User: What is the target, and where does the binder sit on it?

Expert: It is a YolD-like family protein from Oceanobacillus. The binder, a nanobody, is modelled against a site made mostly of beta strands. All structures and binding outcomes here are computed predictions, not assay measurements.

User: Here is the target: MNDRGSIKWTAMMLPEHVEYLRKKKKESQKISKPVIDAQQLDYMEQQLQFATINNSSITITYYDDGEMQTTTCQASNIKVTKKHLQLNMDNDTLEFPLNNLLNIESE

And the starting nanobody: QVQLVESGGGLVQAGGSLRLSCAASGFTVSDYSMAWFRRAPGKEREFVAAIGGSGDSQYYTDSVKGRFTISRDHAKNTVSLQMNSLRPEDTAVYYCARARRVIRLRREDSYDYWGQGTRVTVSA

Computed backbone of the complex, before any changes:
Amino acid sequence: MNDRGSIKWTAMMLPEHVEYLRKKKKESQKISKPVIDAQQLDYMEQQLQFATINNSSITITYYDDGEMQTTTCQASNIKVTKKHLQLNMDNDTLEFPLNNLLNIESE
Amino acid sequence: QVQLVESGGGLVQAGGSLRLSCAASGFTVSDYSMAWFRRAPGKEREFVAAIGGSGDSQYYTDSVKGRFTISRDHAKNTVSLQMNSLRPEDTAVYYCARARRVIRLRREDSYDYWGQGTRVTVSA
């Protein structure tokens, strides 16, 4: 049975409508990529430089496909190239575009 | 329309060399991190080498450091793997892959486009 305009009727929960609503709820849990301006980026680079001089840990927050991810590392394990941040880990390297970087906190 | 096509595999004696090539279409190779993985007979696919996105950073699994070199050619839109001092343990199907935006360079699940593979056989 085709159900033309079924969303407009909202009074009934057909199985097709349940699957649609479940998919929409799943998508709504993803966040949009936050916008970081140049001043915030400069601040985060300064935080990284400060943590490197002080030989301290930092916590970075970055955006990955609808989610915010957080990891703690030594500042010395981070390299910033032209447009990417690279974090060296024990058996791997995490790499992402700088505009996916959301926050750097030292200590 | 993203496609990756490997070539250059073959049979070679231990101590020999091969150069694999990965021709890319539908994107510019210098805009993405690219990697080579391999699957030996009876084993899971494993990381071999990667070249970072906008930088020149190169990464290798320990067993190939000093013997293999990953590179890219912007004019030909290709990624290459120069394999020197080959050993029988290097026998595998080699795959070229293109990374997602946020990646763990050595992780297979960080790569969303794959070539068909090219077979390398190293005889004793």
């Amino acid at each position: 049975m085709n159900d033309r305009g079924s969303i407009k009727w909202t009074a009934m929960m057909l199985p097709e409508h349940v699957e649609y609503l479940r998919k929409k709820k799943k998508e709504s849990q993803k966040i949009s990529k936050p916008v970081i301006d140049a001043q915030q980026l400069d601040y985060m680079e300064q935080q990284l430089q400060f943590a490197t001089i002080n030989n301290s840990s930092i916590t970075i927050t970055y955006y990955d496909d609808g989610e915010m991810q957080t990891t703690t590392c030594q500042a010395s394990n981070i390299k910033v190239t032209k447009k990417h941040l690279q974090l060296n880990m024990d058996n791997d390297t995490l790499e992402f575009p700088l505009n996916n970087l959301l926050n750097i906190e030292s200590e | 329309q993203v496609q990756l096509v490997e070539s250059g595999g073959g049979l070679v004696q231990a101590g020999g060399s091969l150069r694999l090539s990965c021709a890319a279409s539908g994107f510019t190779v210098s805009d993405y991190s690219m990697a080579w993985f391999r699957r030996a007979p009876g084993k899971e696919r494993e990381f071999v080498a990667a070249i970072g996105g906008s930088g020149d950073s190169q990464y290798y699994t320990d067993s190939v450091k000093g013997r293999f070199t990953i590179s890219r050619d912007h004019a030909k839109n290709t990624v290459s793997l120069q394999m020197n001092s080959l050993r029988p343990e290097d026998t595998a199907v080699y795959y070229c892959a293109r990374a997602r935006r946020v990646i763990r360079l050595r992780r297979e699940d960080s790569y969303d486009y794959w070539g068909q593979g090219t077979r390398v056989t190293v005889s004793a």

How do they meet?

Expert: With residues numbered sequentially along each chain, not by an antibody scheme, the binder's CDR3 loop runs along the target strand from Asp92 to Phe96. CDR2 reaches target His84, Gln86 and Glu95, and binder Ser33 in CDR1 also hydrogen-bonds to that glutamate. Each mutation is made in the binder and judged against the template, the best design so far.

User: What does Leu105Glu do?

Expert: Leu105 in CDR3 rests against target Thr93, and its backbone hydrogen-bonds to that residue and Asp92. The mutant ranks worse and cannot be placed with confidence. A charged side chain probably substitutes poorly for leucine's nonpolar contact.

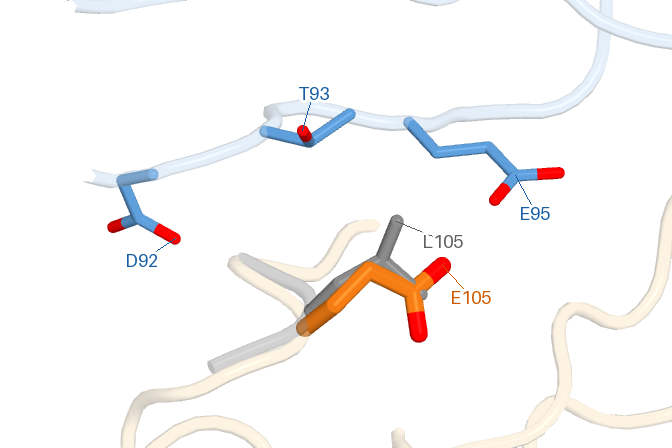
Leu105Glu is shown with target Asp92, Thr93 and Glu95, the old side chain in gray, the new in orange and target residues in blue. Dashes in these pictures mark polar contacts in a single prediction; a bond that most other predictions lack is treated as absent in the text.

User: And Gly53Leu?

Expert: Gly53 in CDR2 offers only a backbone hydrogen bond to target Glu95. The modelled interaction gets stronger, and this mutant becomes the template. Leucine keeps the bond and settles against target His84 and Glu95, apparently filling space that glycine leaves empty.

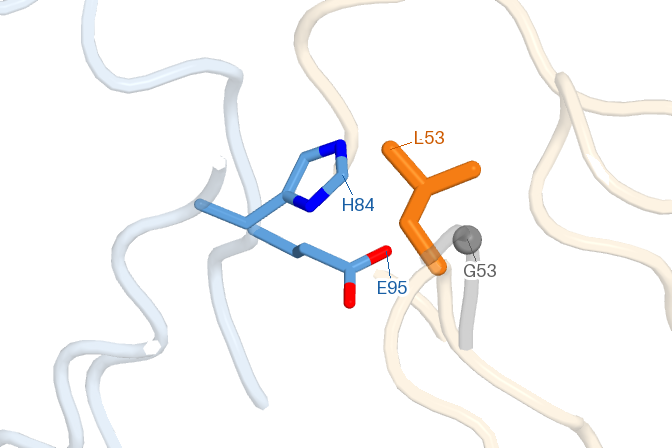
Gly53Leu is shown with target His84 and Glu95.

User: What about Leu53Thr?

Expert: Leu53 has those contacts with target His84 and Glu95, plus the backbone bond. The calculation disfavors threonine and finds no reliable binding arrangement. Shorter, more polar and branched near the backbone, threonine may fail to cover the same surface.

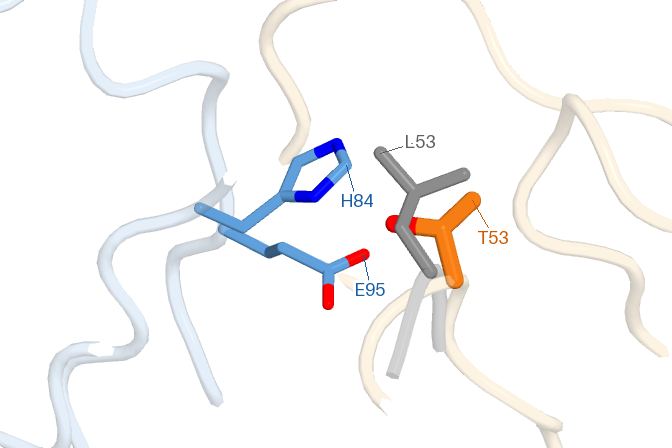
Leu53Thr appears beside target His84 and Glu95.

User: How does Arg106Ser fare?

Expert: Arg106 in CDR3 lies against target Asp92 and makes a backbone hydrogen bond to it. Serine ranks far worse, leaving the binder's placement uncertain. Arginine's length and its positive charge beside an acidic residue may both matter, and serine supplies neither.

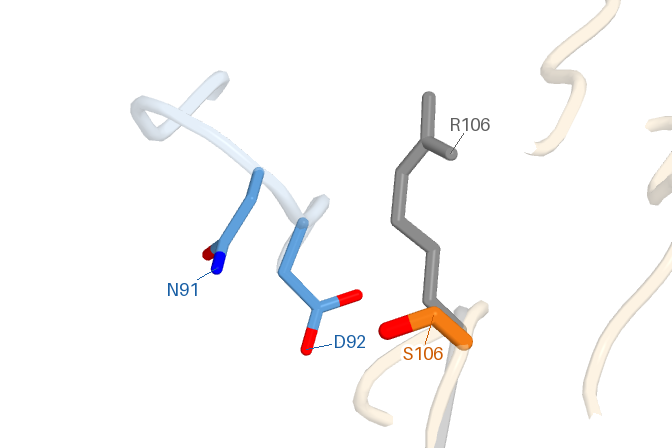
Arg106Ser is drawn with target Asn91 and Asp92.

User: What happens with Arg101Ile?

Expert: Arg101 in CDR3 only grazes target Glu95, Phe96 and Pro97. The ranking is essentially unchanged, so the template keeps arginine. Isoleucine does lean on target Pro97, but that nonpolar contact seems to bring little net benefit.

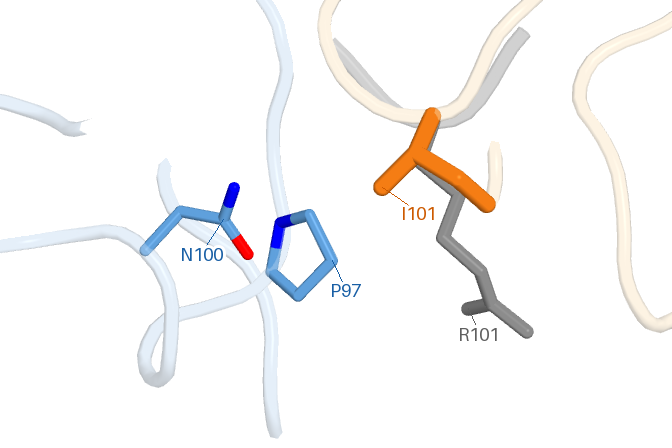
Arg101Ile is shown with target Pro97 and Asn100.

User: And Leu53Trp?

Expert: Leu53 sits against target His84 and Glu95, with its backbone bonded to the latter. The modelled interaction weakens, and no dependable pose emerges. The double ring is probably too bulky. Together with glycine and threonine, it suggests a space suited to a medium-sized nonpolar side chain.

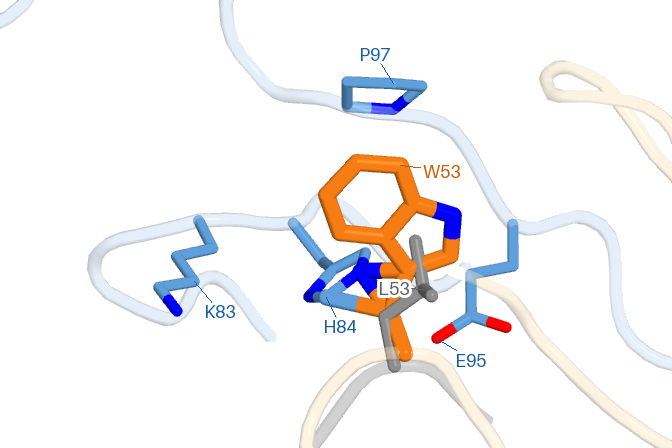
Leu53Trp appears with target Lys83, His84, Glu95 and Pro97.

User: What does Val102Ala do?

Expert: Val102 in CDR3 nestles among target Tyr62, Asp64, Phe96 and Asn100. Alanine is strongly disfavored, with no convincing placement on the target. Trimming the side chain likely leaves a gap against the aromatic rings.

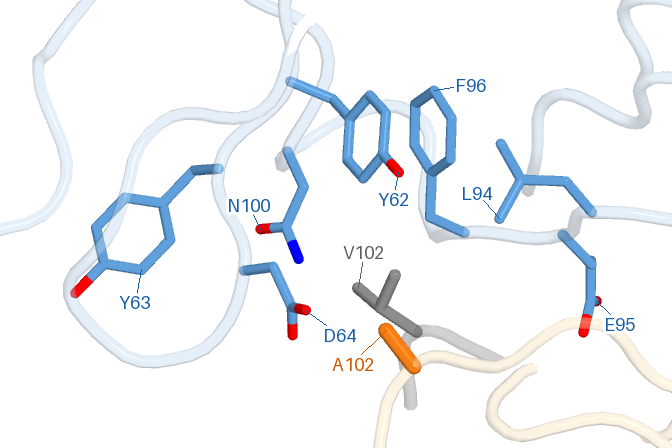
Val102Ala is drawn amid target residues including Tyr62, Asp64, Phe96 and Asn100.

User: How about Arg101Tyr?

Expert: Arg101 makes only glancing contact with target Glu95 through Pro97. Tyrosine ranks worse, and its contacts cannot be read reliably. Since isoleucine is tolerated, the rigid aromatic ring is a likelier cause than the loss of arginine.

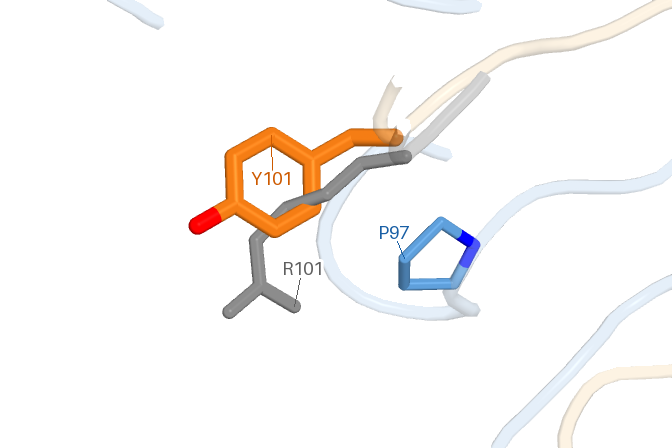
Arg101Tyr is shown beside target Pro97.

User: And Val102Pro?

Expert: Val102 occupies the patch formed by target Tyr62, Asp64, Phe96 and Asn100. The modelled interaction becomes much weaker, and the pose is unresolved. Proline is close to valine in size, but it restricts the backbone and removes an amide hydrogen, which may distort the loop where it meets the target strand.

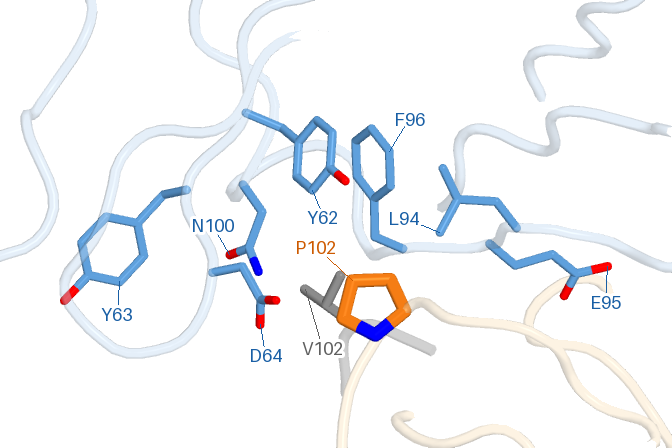
Val102Pro appears among target residues including Tyr62, Asp64, Phe96 and Asn100.

User: What comes of Leu105Ser?

Expert: Leu105 covers target Thr93 while its backbone bonds to Asp92 and Thr93. This mutant ranks far worse and has no trustworthy pose. Serine and glutamate could both make those backbone bonds in principle, so leucine's nonpolar side chain probably helps hold the segment in place.

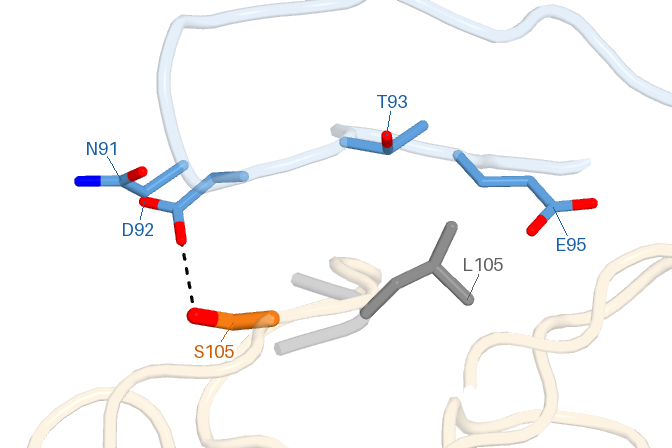
Leu105Ser is drawn with target Asn91, Asp92, Thr93 and Glu95.

User: What about Tyr59Trp?

Expert: Tyr59 in CDR2 hydrogen-bonds to target Gln86 and touches Thr93. The calculation rates the two designs about equally, so tyrosine stays. Tryptophan lies against both target residues and hydrogen-bonds to Thr93 instead, while binder Arg104 loses contact with target Asp92. The gains and losses may cancel.

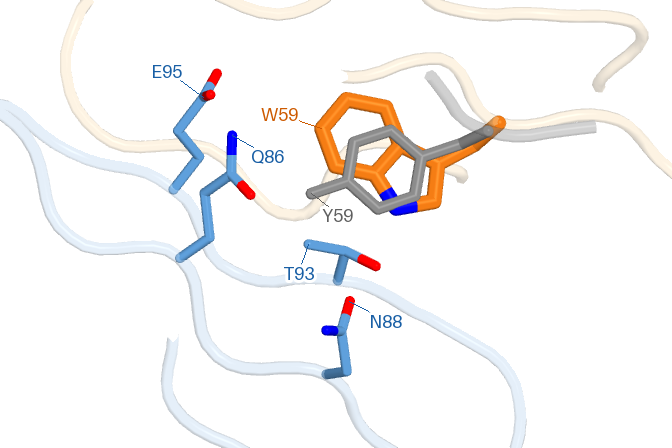
Tyr59Trp is shown with target Gln86, Asn88, Thr93 and Glu95.

User: How does Ser57Gly do?

Expert: Ser57, also in CDR2, hydrogen-bonds to target Gln86. Glycine is disfavored, and the binding geometry becomes uncertain. Losing the hydroxyl, loosening the loop or both could account for this.

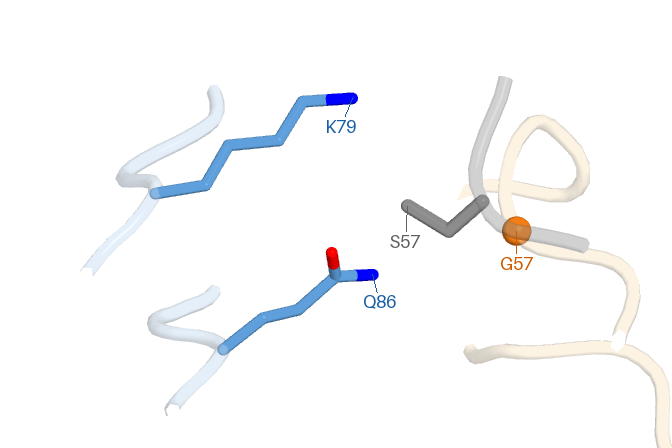
Ser57Gly appears with target Lys79 and Gln86.

User: And Arg101Glu?

Expert: Arg101 just brushes target Glu95, Phe96 and Pro97. The calculation favors glutamate, which joins Leu53 in the template. It rests on target Pro97 and hydrogen-bonds to target Asn100, although binder Arg104 loses its contact with target Asp92. Isoleucine also reaches the proline without a gain, so the hydrogen bond, or a negative charge near target Lys33, likely makes the difference.

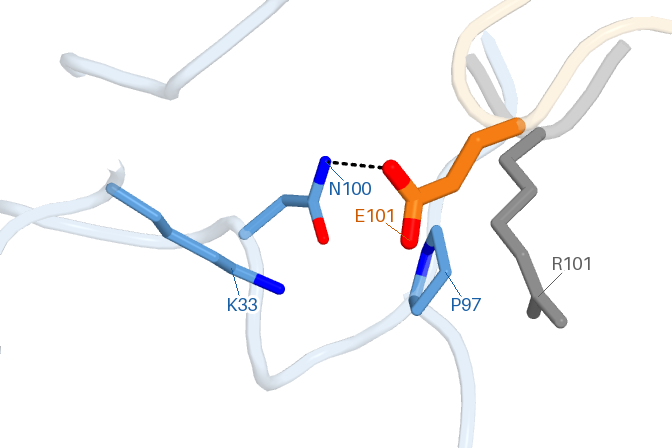
Arg101Glu is drawn with target Lys33, Pro97 and Asn100.

User: What does Arg107His change?

Expert: Arg107 in CDR3 has only marginal contact with target Asp92. The ranking holds about level, and the template is retained. Histidine hydrogen-bonds to that aspartate, and binder Glu101 gains a salt bridge to target Lys33. The contacts do not explain why no advantage follows.

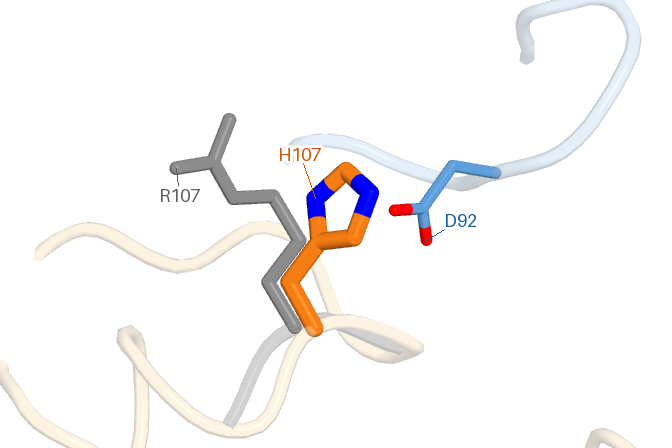
Arg107His is shown beside target Asp92.

User: How about Ser54Met?

Expert: In the template, Ser54 of CDR2 makes a backbone hydrogen bond to target Glu95. With methionine, the modelled interaction is weaker. The longer side chain touches target Lys79, His84 and Gln86, but the bond is gone, which suggests that the added contact does not repay its loss.

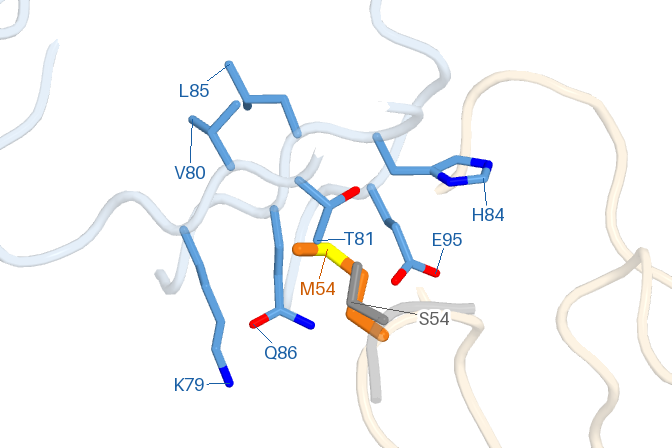
Ser54Met appears among target residues including Lys79, His84, Gln86 and Glu95.

User: And Glu101Phe?

Expert: Glu101 contacts target Pro97 and hydrogen-bonds to target Asn100. Phenylalanine ranks far worse, without a credible pose. It removes the charge and the side chain's hydrogen bonding, and, like tyrosine, brings a ring that seems to fit poorly.

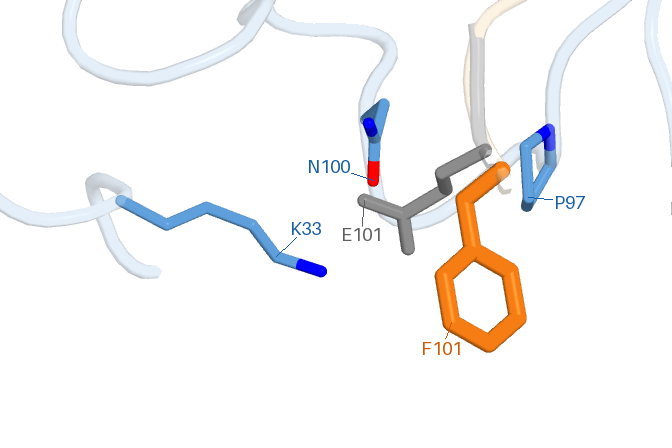
Glu101Phe is drawn with target Lys33, Pro97 and Asn100.

User: What happens with Ser54Trp?

Expert: Ser54 contributes its backbone bond to target Glu95. The calculation disfavors this mutant. The binder adopts a different pose, with tryptophan against a largely nonpolar patch including target Leu41, Met44, Leu48, Val80 and Leu98, and its backbone bonded to target Glu45. As with methionine, a large side chain appears hard to accommodate in the original arrangement.

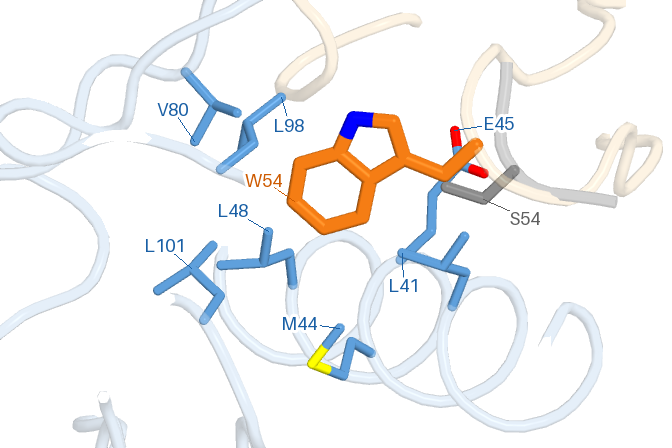
Ser54Trp is shown with the old binder laid onto the new pose, near target residues including Leu41, Met44, Glu45 and Leu48.

User: What about Ile103Val?

Expert: Ile103 in CDR3 pairs with target Glu95 through a hydrogen bond between their backbones. The modelled interaction gets much stronger, and valine enters the template. It keeps the bond and fits against Glu95, while binder Glu101 gains a salt bridge to target Lys33. The smaller side chain may let the loop seat better. That bridge also appears with Arg107His without a gain, so it is unlikely to be the whole explanation.

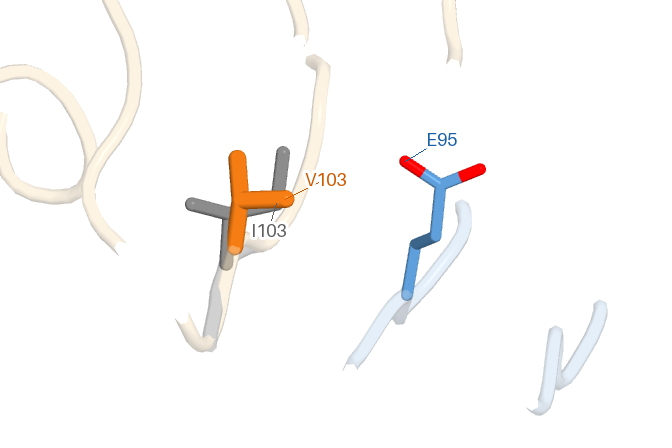
Ile103Val appears beside target Glu95.

User: Which design ranks best overall?

Expert: The one carrying Gly53Leu, Arg101Glu and Ile103Val. It ranks far better than the start, and its interface is predicted with confidence.

Its sequence is: QVQLVESGGGLVQAGGSLRLSCAASGFTVSDYSMAWFRRAPGKEREFVAAIGLSGDSQYYTDSVKGRFTISRDHAKNTVSLQMNSLRPEDTAVYYCARAREVVRLRREDSYDYWGQGTRVTVSA

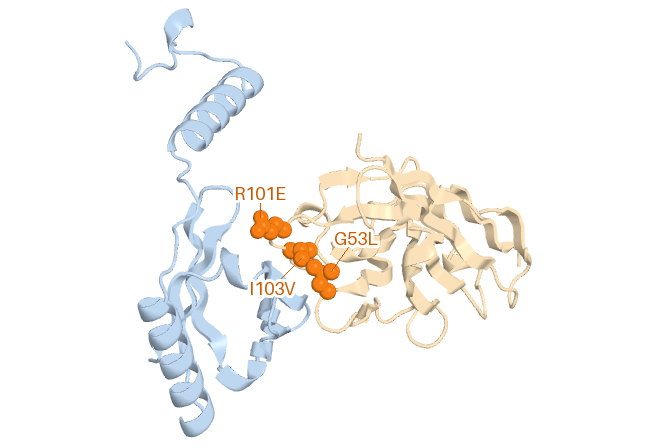
The whole final complex is shown with the target in pale blue, the binder in pale orange and the side chains that differ from the start as orange spheres.

User: What does this target want from a binder?

Expert: The predictions favor a CDR3 that pairs with the target strand, backbone to backbone, through binder positions 103 and 105. They prefer valine over isoleucine at 103, leucine at 105 against target Thr93, and valine at 102 against target Tyr62 and Phe96. Complementary charges flank this nonpolar stretch: binder Glu101 meets target Lys33 and also bonds to Asn100, while binder Arg106 lies on target Asp92. Binder Arg100 forms a salt bridge with target Asp64, and binder Arg104 touches target Met89, though no mutant tests either.

In CDR2, the predictions favor leucine at 53 against target His84, small serines at 54 and 57 bonding to target Glu95 and Gln86 respectively, and either tyrosine or tryptophan at 59.

They argue against aromatic rings at binder position 101, alanine or proline at 102, polar replacements at 105 and serine at 106. They likewise disfavor glycine at 57, bulk at 54, and side chains much smaller or larger than leucine at 53.